Engineer: This site mixes exposed leucines and tyrosines with charged side chains, so a binder has to cover greasy patches without stranding a charge away from water. The target is an ArsR family transcriptional regulator from a Candidatus Bathyarchaeota archaeon, and the binder is a 72-residue minibinder.

Target: MIEEENLEIEEFLSSKTRIKILRVLYNLGELNIRRICQKIGSAHPIVKKNLGLMEEMGLVKCKQYGKVKLYSLNDNNPKVKALTNLFEAWQTK

Starting binder: SRTEELLEILLEVLDRAAKSGDFKYITKRHLAGMLNFTLEVIEYGEDVSLEEAKRRLEEKVEEAKEEARRNQ

Backbone model:
């Protein structure tokens, strides 16, 4: 099934945790996983699983600087551009 | 202290961007990212040199400029 490799939009958007991760990265640029967990109030295994999925989908990227490991949005992905436009519109008064 | 030195580096990079006219490309999100990177290096990045931290912060300004050009 094609849907299993590329989540349908309704299935992708159905995870509050996944949307919260994307929104916090949109707002704060780069964060390590511990900070992501703190900001969204979610457990490390859940956040790690969702970050792994989104990395596989090309939506987030991970960079390492010594022992510092930071996740950010992959701005080159058209789906990320669409998501950030949605976040921006939703936060506009 | 190392914390003070890293914060001074962040301010130096931002001041240079302002003086060169590049600050206009630094959105709120880019600034948050620069601050968060600096804080993570302060807290967990003891093996990241001041030179490496500065290079990364300078790179973030260049990334903001490139992003602005793509969105033109």
């Amino acid at each position: 099934m094609i849907e299993e490799e590329n989540l349908e939009i309704e299935e992708f958007l159905s995870s509050k945790t996944r949307i919260k991760i994307l929104r916090v990265l949109y707002n704060l640029g780069e964060l390590n996983i511990r900070r992501i967990c703190q900001k969204i109030g979610s457990a490390h295994p859940i956040v790690k699983k969702n970050l792994g999925l989104m990395e596989e989908m090309g939506l987030v990227k991970c960079k390492q600087y010594g022992k510092v490991k930071l996740y950010s949005l992959n701005d080159n992905n058209p789906k990320v551009k669409a998501l950030t436009n949605l976040f921006e519109a939703w936060q506009t008064k | 202290s190392r914390t003070e030195e890293l914060l001074e580096i962040l301010l130096e990079v931002l001041d240079r961007a302002a003086k060169s006219g590049d600050f206009k490309y630094i959105t709120k999100r880019h600034l948050a990212g620069m601050l968060n990177f600096t804080l993570e290096v302060i807290e967990y990045g003891e093996d990241v040199s001041l030179e490496e931290a500065k290079r990364r912060l300078e790179e973030k300004v260049e990334e903001a400029k490139e992003e602005a050009r793509r969105n033109q």

Analyst: All structures and binding effects here are computational predictions, not measurements. The binder's second helix lies along the target's L28, L31, N32 and R35, while its following loop and third helix meet the strand carrying the target's Y65.

Engineer: Binder E46, in that loop, forms a salt bridge with the target's K67. What does E46R do?

Analyst: The variant is expected to bind about as well as the starting design, which remains the current lead. Arginine finds no steady partner, so that bridge seems dispensable.

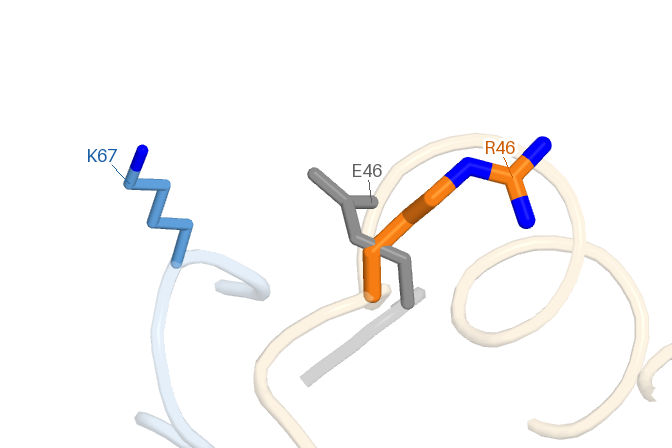
E46R beside the target's K67, with the old side chain in gray, the new one in orange and target residues in blue. The close-ups each come from a single predicted structure, whose polar contacts are dashed; the text follows the consensus of the predictions, so the two can differ.

Engineer: In helix 2, E40 touches the target's N32, R35 and L70, E43 pairs with its R35, and Y44 hydrogen-bonds to its R34. What about E40N, E43M and Y44Q together?

Analyst: That is expected to be a weaker binder, with no reliable docking. Removing both acids facing the target's R35 may hurt, but no single substitution can be blamed.

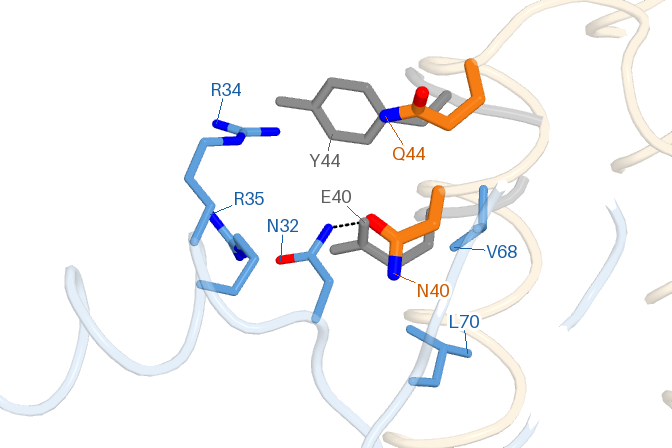
E40N and Y44Q with the target's N32, R34, R35, V68 and L70.

Engineer: And Y44N alone, replacing the ring that rests on the target's R34?

Analyst: Predicted binding is essentially unchanged, and the current lead stays. Asparagine only grazes the target's N32, K67 and V68, suggesting that the ring contributes little.

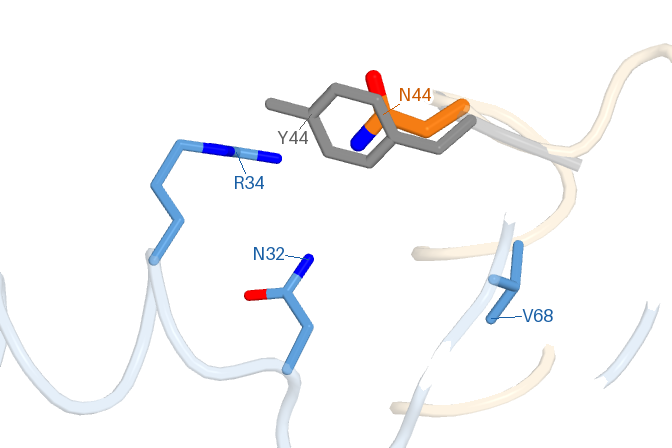
Y44N with the target's N32, R34 and V68.

Engineer: What if that tyrosine against the target's R34 becomes proline, Y44P?

Analyst: A weaker binder is expected, and its placement is uncertain. Since asparagine is tolerated, the backbone is the likelier problem: proline lacks the amide hydrogen a helix uses and may distort the end of helix 2.

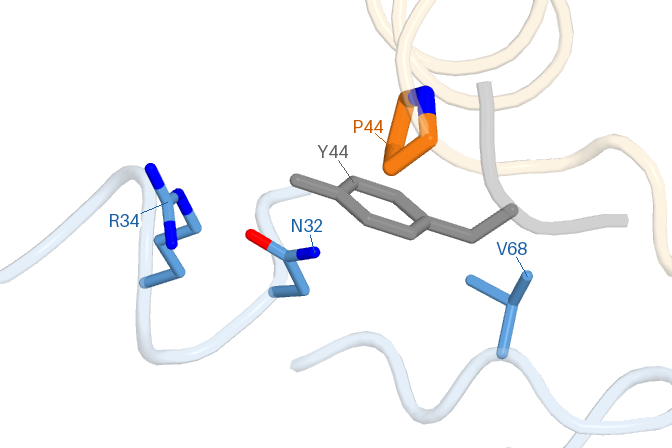
Y44P with the target's N32, R34 and V68.

Engineer: Binder E67, in helix 3, sits near the target's D75, acid beside acid. How does E67S fare?

Analyst: It is expected to bind much like the current lead and is not kept. Serine removes the like charge but makes no lasting contact, so relieving that repulsion appears insufficient.

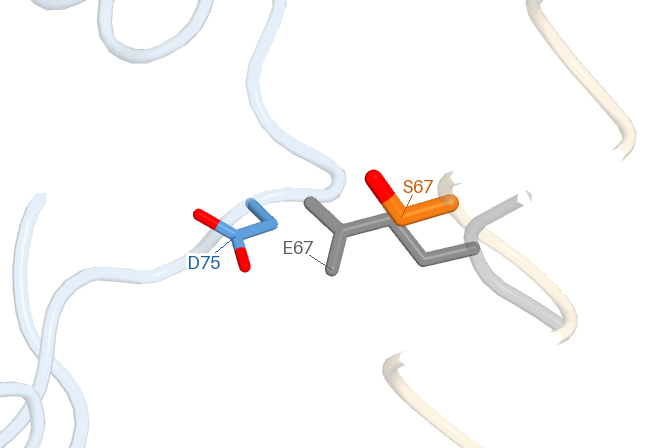
E67S with the target's D75.

Engineer: Binder R29, in helix 2, lies against the target's Y26 and hydrogen-bonds to its backbone. Suppose R29N joins E40D and Y44N, at the positions facing the target's N32 and R34.

Analyst: The combination is expected to be a weaker binder, and no convincing complex emerges. Y44N is tolerated alone, so suspicion falls on the shorter side chains at 29 and 40, which may not reach their partners.

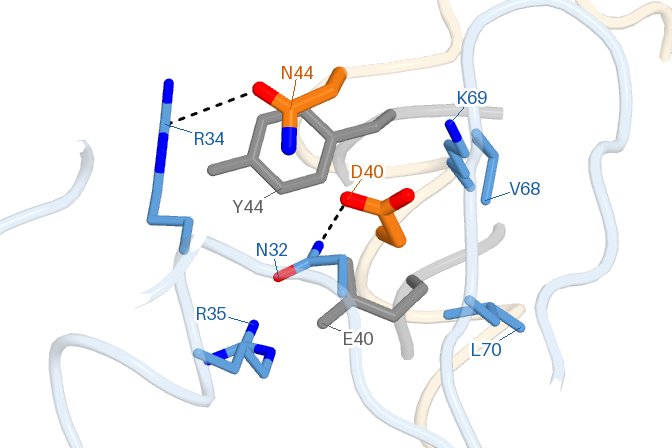
E40D and Y44N with the target's N32, R34, R35, V68, K69 and L70.

Engineer: E40L would replace the hydrogen bond to the target's N32 and the salt bridge to its R35 with plain hydrocarbon. What happens?

Analyst: This variant is expected to be a stronger binder and becomes the current lead. Leucine packs against the target's L31 and R35, while binder N36 gains a hydrogen bond to the backbone of the target's E30, although some contacts with its L28 go. The position probably suits a nonpolar group, which is cheaper to bury than a carboxylate.

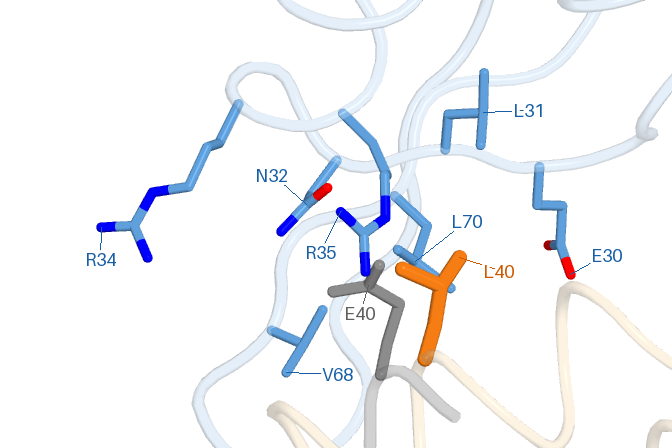
E40L with the target's E30, L31, N32, R34, R35, V68 and L70.

Engineer: Binder R29 contacts the target's Y26 and N27. V48 in the loop and R56 in helix 3 both lean on its Y65, and R56 also pairs with its E30. What about R29H, V48H and R56Y?

Analyst: Expect a much weaker binder, with no dependable pose. Rings at all these positions may fit poorly, but their effects cannot be separated.

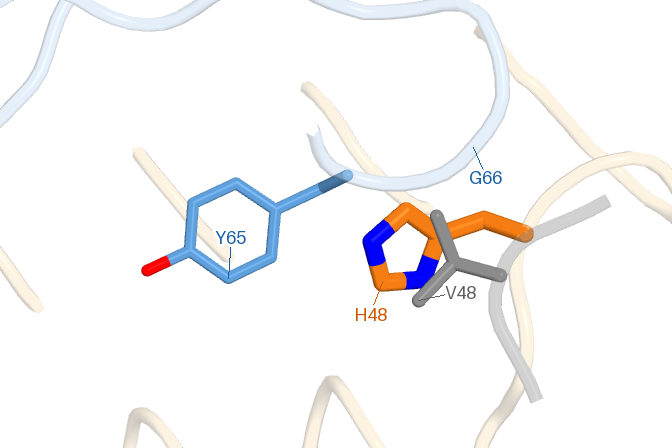
V48H with the target's Y65 and G66, the variant overlaid on the earlier design's pose.

Engineer: Take R29I alone, changing the residue against the target's Y26 and N27.

Analyst: It too is expected to be a much weaker binder, without a settled position on the target. Isoleucine has neither arginine's reach nor its hydrogen-bond donors, and this spot probably needs a long, polar side chain.

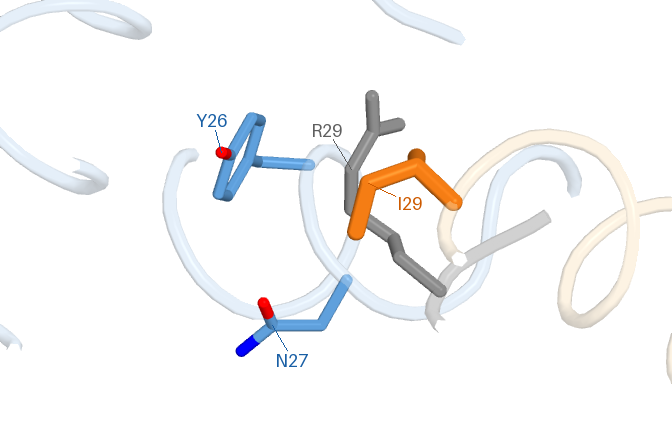
R29I with the target's Y26 and N27.

Engineer: Binder F37, in helix 2, rests against the target's Y65 and L70. How about F37I?

Analyst: The prediction is a far weaker binder that fails to dock convincingly. Hydrophobicity alone seems inadequate, as a short, branched side chain probably cannot fill the space the flat ring occupies.

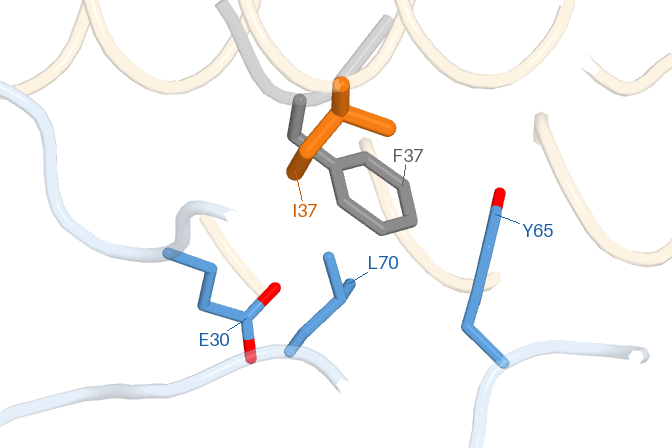
F37I with the target's E30, Y65 and L70.

Engineer: K60, in helix 3, forms a salt bridge with the target's E30. What does K60Y give?

Analyst: A weaker binder is expected, with no trustworthy pose. Tyrosine cannot balance that acid's charge, which is a plausible cause.

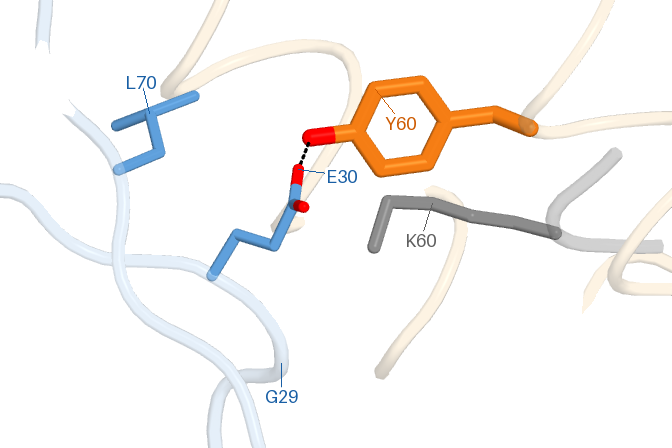
K60Y with the target's G29, E30 and L70.

Engineer: Now consider E43N, Y44L and K60I. The old residues pair with the target's R35, touch its N32, R34 and V68, and pair with its E30, respectively.

Analyst: Together they are expected to make a weaker binder. Leucine keeps contact with the target's V68, but positions 43 and 60 lose their partners. The missing salt bridges may explain it, consistent with K60Y, though neither loss is isolated here.

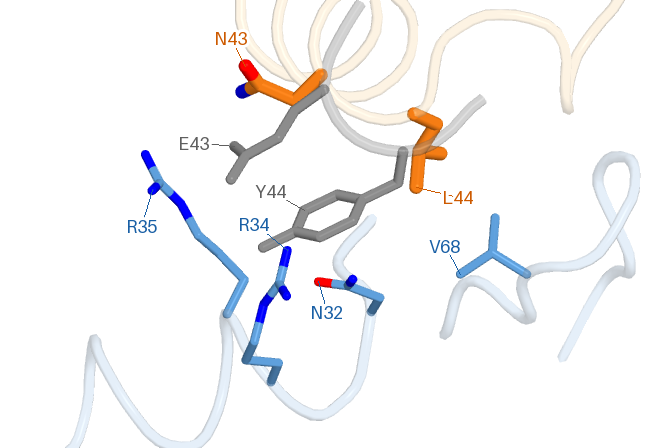
Y44L and E43N with the target's N32, R34, R35 and V68.

Engineer: N36, in helix 2, hydrogen-bonds to the backbone of the target's L28 and E30. What if N36F comes with E43D, facing the target's R35, and R56Q, facing its E30 and Y65?

Analyst: That variant is expected to be a much weaker binder, and its docking is unresolved. Phenylalanine cannot make those hydrogen bonds and may crowd the target's loop, but the other substitutions could contribute.

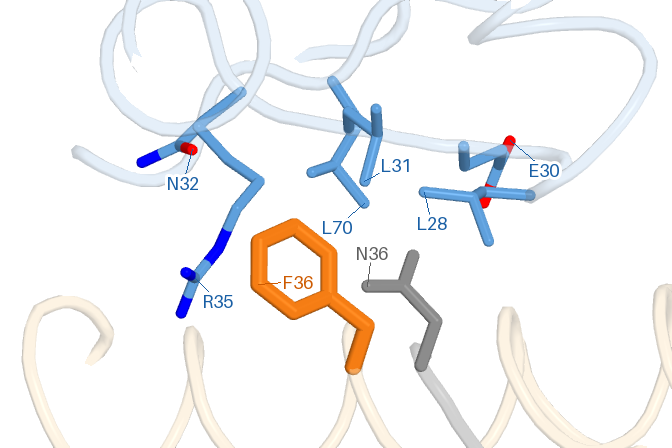
N36F with the target's L28, E30, L31, N32, R35 and L70.

Engineer: What about K24E, R56A and E67W? Binder K24, in a loop, and E67 have no steady partners in the current lead, while R56 holds the target's E30 and Y65.

Analyst: This is expected to be a stronger binder, and all three carry forward in the current lead. Tryptophan lies against the target's D75, V80 and K81, alanine still touches its Y65, and E24 stays free. Binder R29 gives up its bond to the target's Y26 backbone for a salt bridge with D75, to which binder H30 also hydrogen-bonds. The indole may help by covering surface that serine could not, but its share is not isolated.

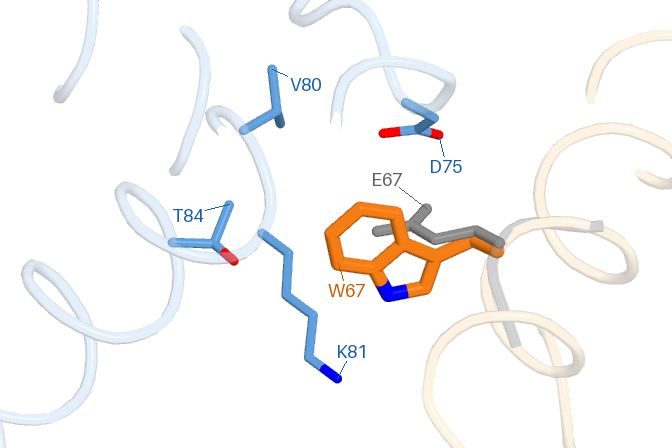
E67W with the target's D75, V80, K81 and T84, the earlier binder overlaid on the variant's pose.

Engineer: G33, in helix 2, just brushes the target's L28, G29 and E30. E43 pairs with its R35, and E63, in helix 3, with its K61 and K63. How do G33Q, E43D and E63Q fare?

Analyst: They are expected to give a weaker binder. Glutamine 33 reaches the backbone of the target's Y26 and packs against its L28 and G29, and aspartate keeps the R35 bridge. However, position 63 loses its partners, and binder R29 and H30 release the target's D75. Those losses may outweigh the gains.

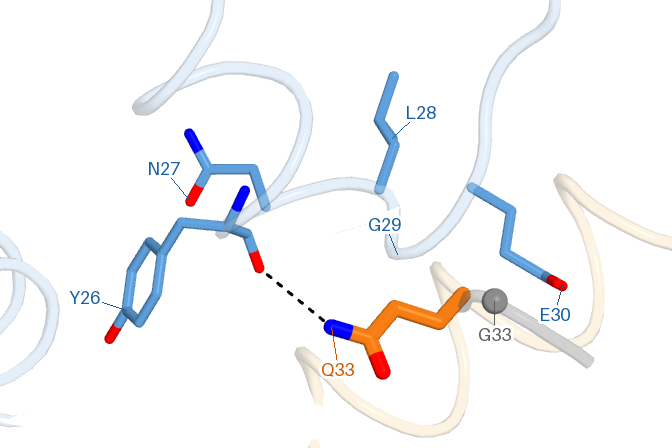
G33Q with the target's Y26, N27, L28, G29 and E30.

Engineer: A32, in helix 2, touches the target's L28. Binder L40 now sits on its L31, N32 and L70, and W67 on its D75, V80 and K81. What about A32F, L40Y and W67Q?

Analyst: Here the expectation is a weaker binder. Phenylalanine keeps the target's L28 and tyrosine adds its V68, but glutamine retains only D75, and binder E43 loses its salt bridge. Uncovering the target's V80 and K81 may matter, as may the extra bulk in helix 2.

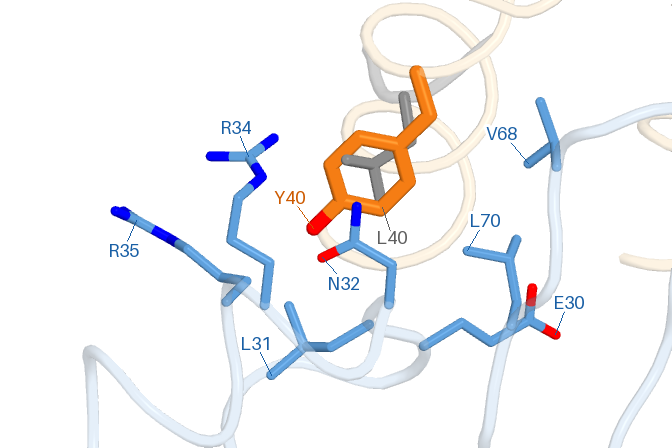
L40Y with the target's E30, L31, N32, R34, R35, V68 and L70.

Engineer: Consider G33N, close to the target's L28 to E30 stretch, with E43Q, opposite its R35, and E46M, where the acid now only skims its K67.

Analyst: A much weaker binder is expected, with no credible pose. Position 46 tolerated arginine earlier, so crowding at 33 or the lost charge at 43 seems likelier, though neither is established.

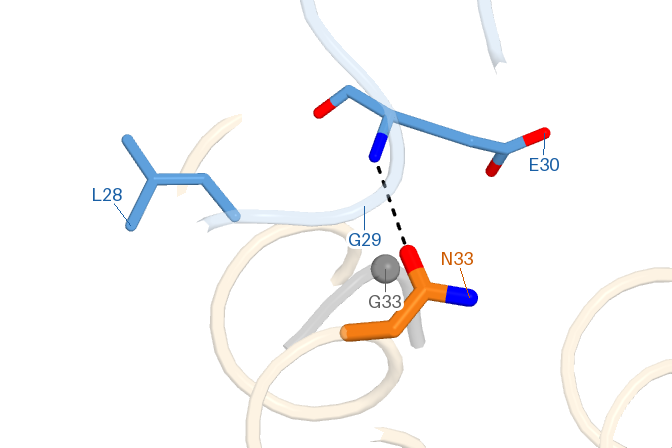
G33N with the target's L28, G29 and E30.

Engineer: And A32M alone, where alanine meets the target's L28?

Analyst: It is expected to be a stronger binder and becomes the current lead. Methionine touches the same leucine, while binder R70 loses contact with the target's N76 and binder N71 loses a hydrogen bond to its K81. The contacts do not explain the gain, though a longer, flexible side chain may cover the leucine more fully.

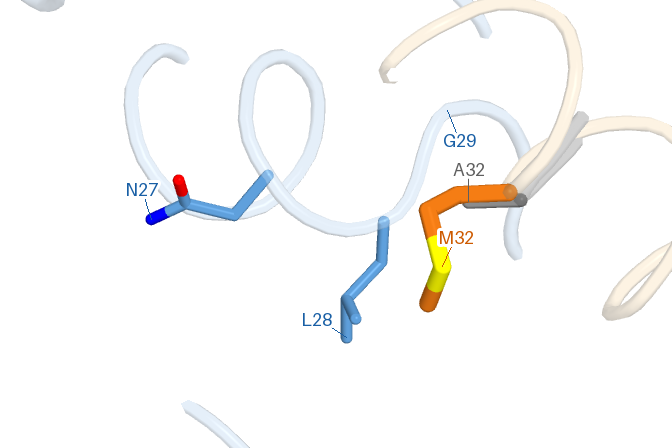
A32M with the target's N27, L28 and G29.

Engineer: Which design comes out best overall?

Analyst: That one, carrying K24E, A32M, E40L, R56A and E67W. It is expected to be a much stronger binder than the start, and its interface is modelled with confidence.

Final binder: SRTEELLEILLEVLDRAAKSGDFEYITKRHLMGMLNFTLLVIEYGEDVSLEEAKRALEEKVEEAKEWARRNQ

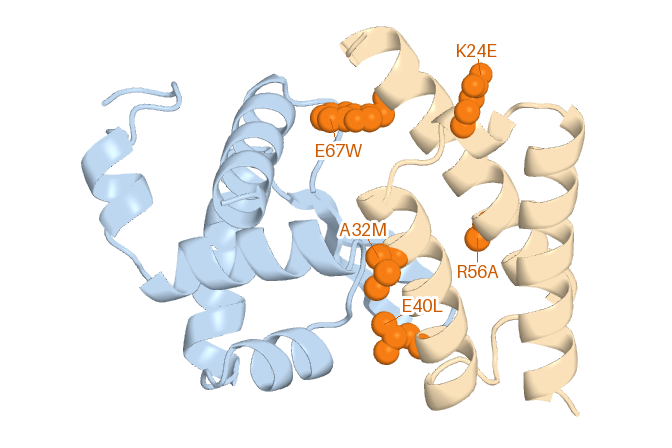
The final complex, with the target in pale blue, the binder in pale orange and side chains that differ from the start as orange spheres.

Engineer: So what does this target want from a binder?

Analyst: The predictions favor a nonpolar center along helix 2: methionine at 32 on the target's L28, phenylalanine at 37 against its Y65 and L70, and leucine at 40 by its L31. Around that, they favor arginine at 29, reaching the target's Y26 and D75, and lysine at 60 for its E30.

Support is less direct for tryptophan at 67 over the target's V80 and K81, asparagine at 36 for its backbone, glycine at 33, and acids at 43 and 63 facing its R35 and K61, since those preferences rest on combined substitutions. Positions 44 and 46 look more forgiving, and 56 can be small. The predictions argue against isoleucine at 29 or 37, proline at 44, and giving up the positive charge at 60.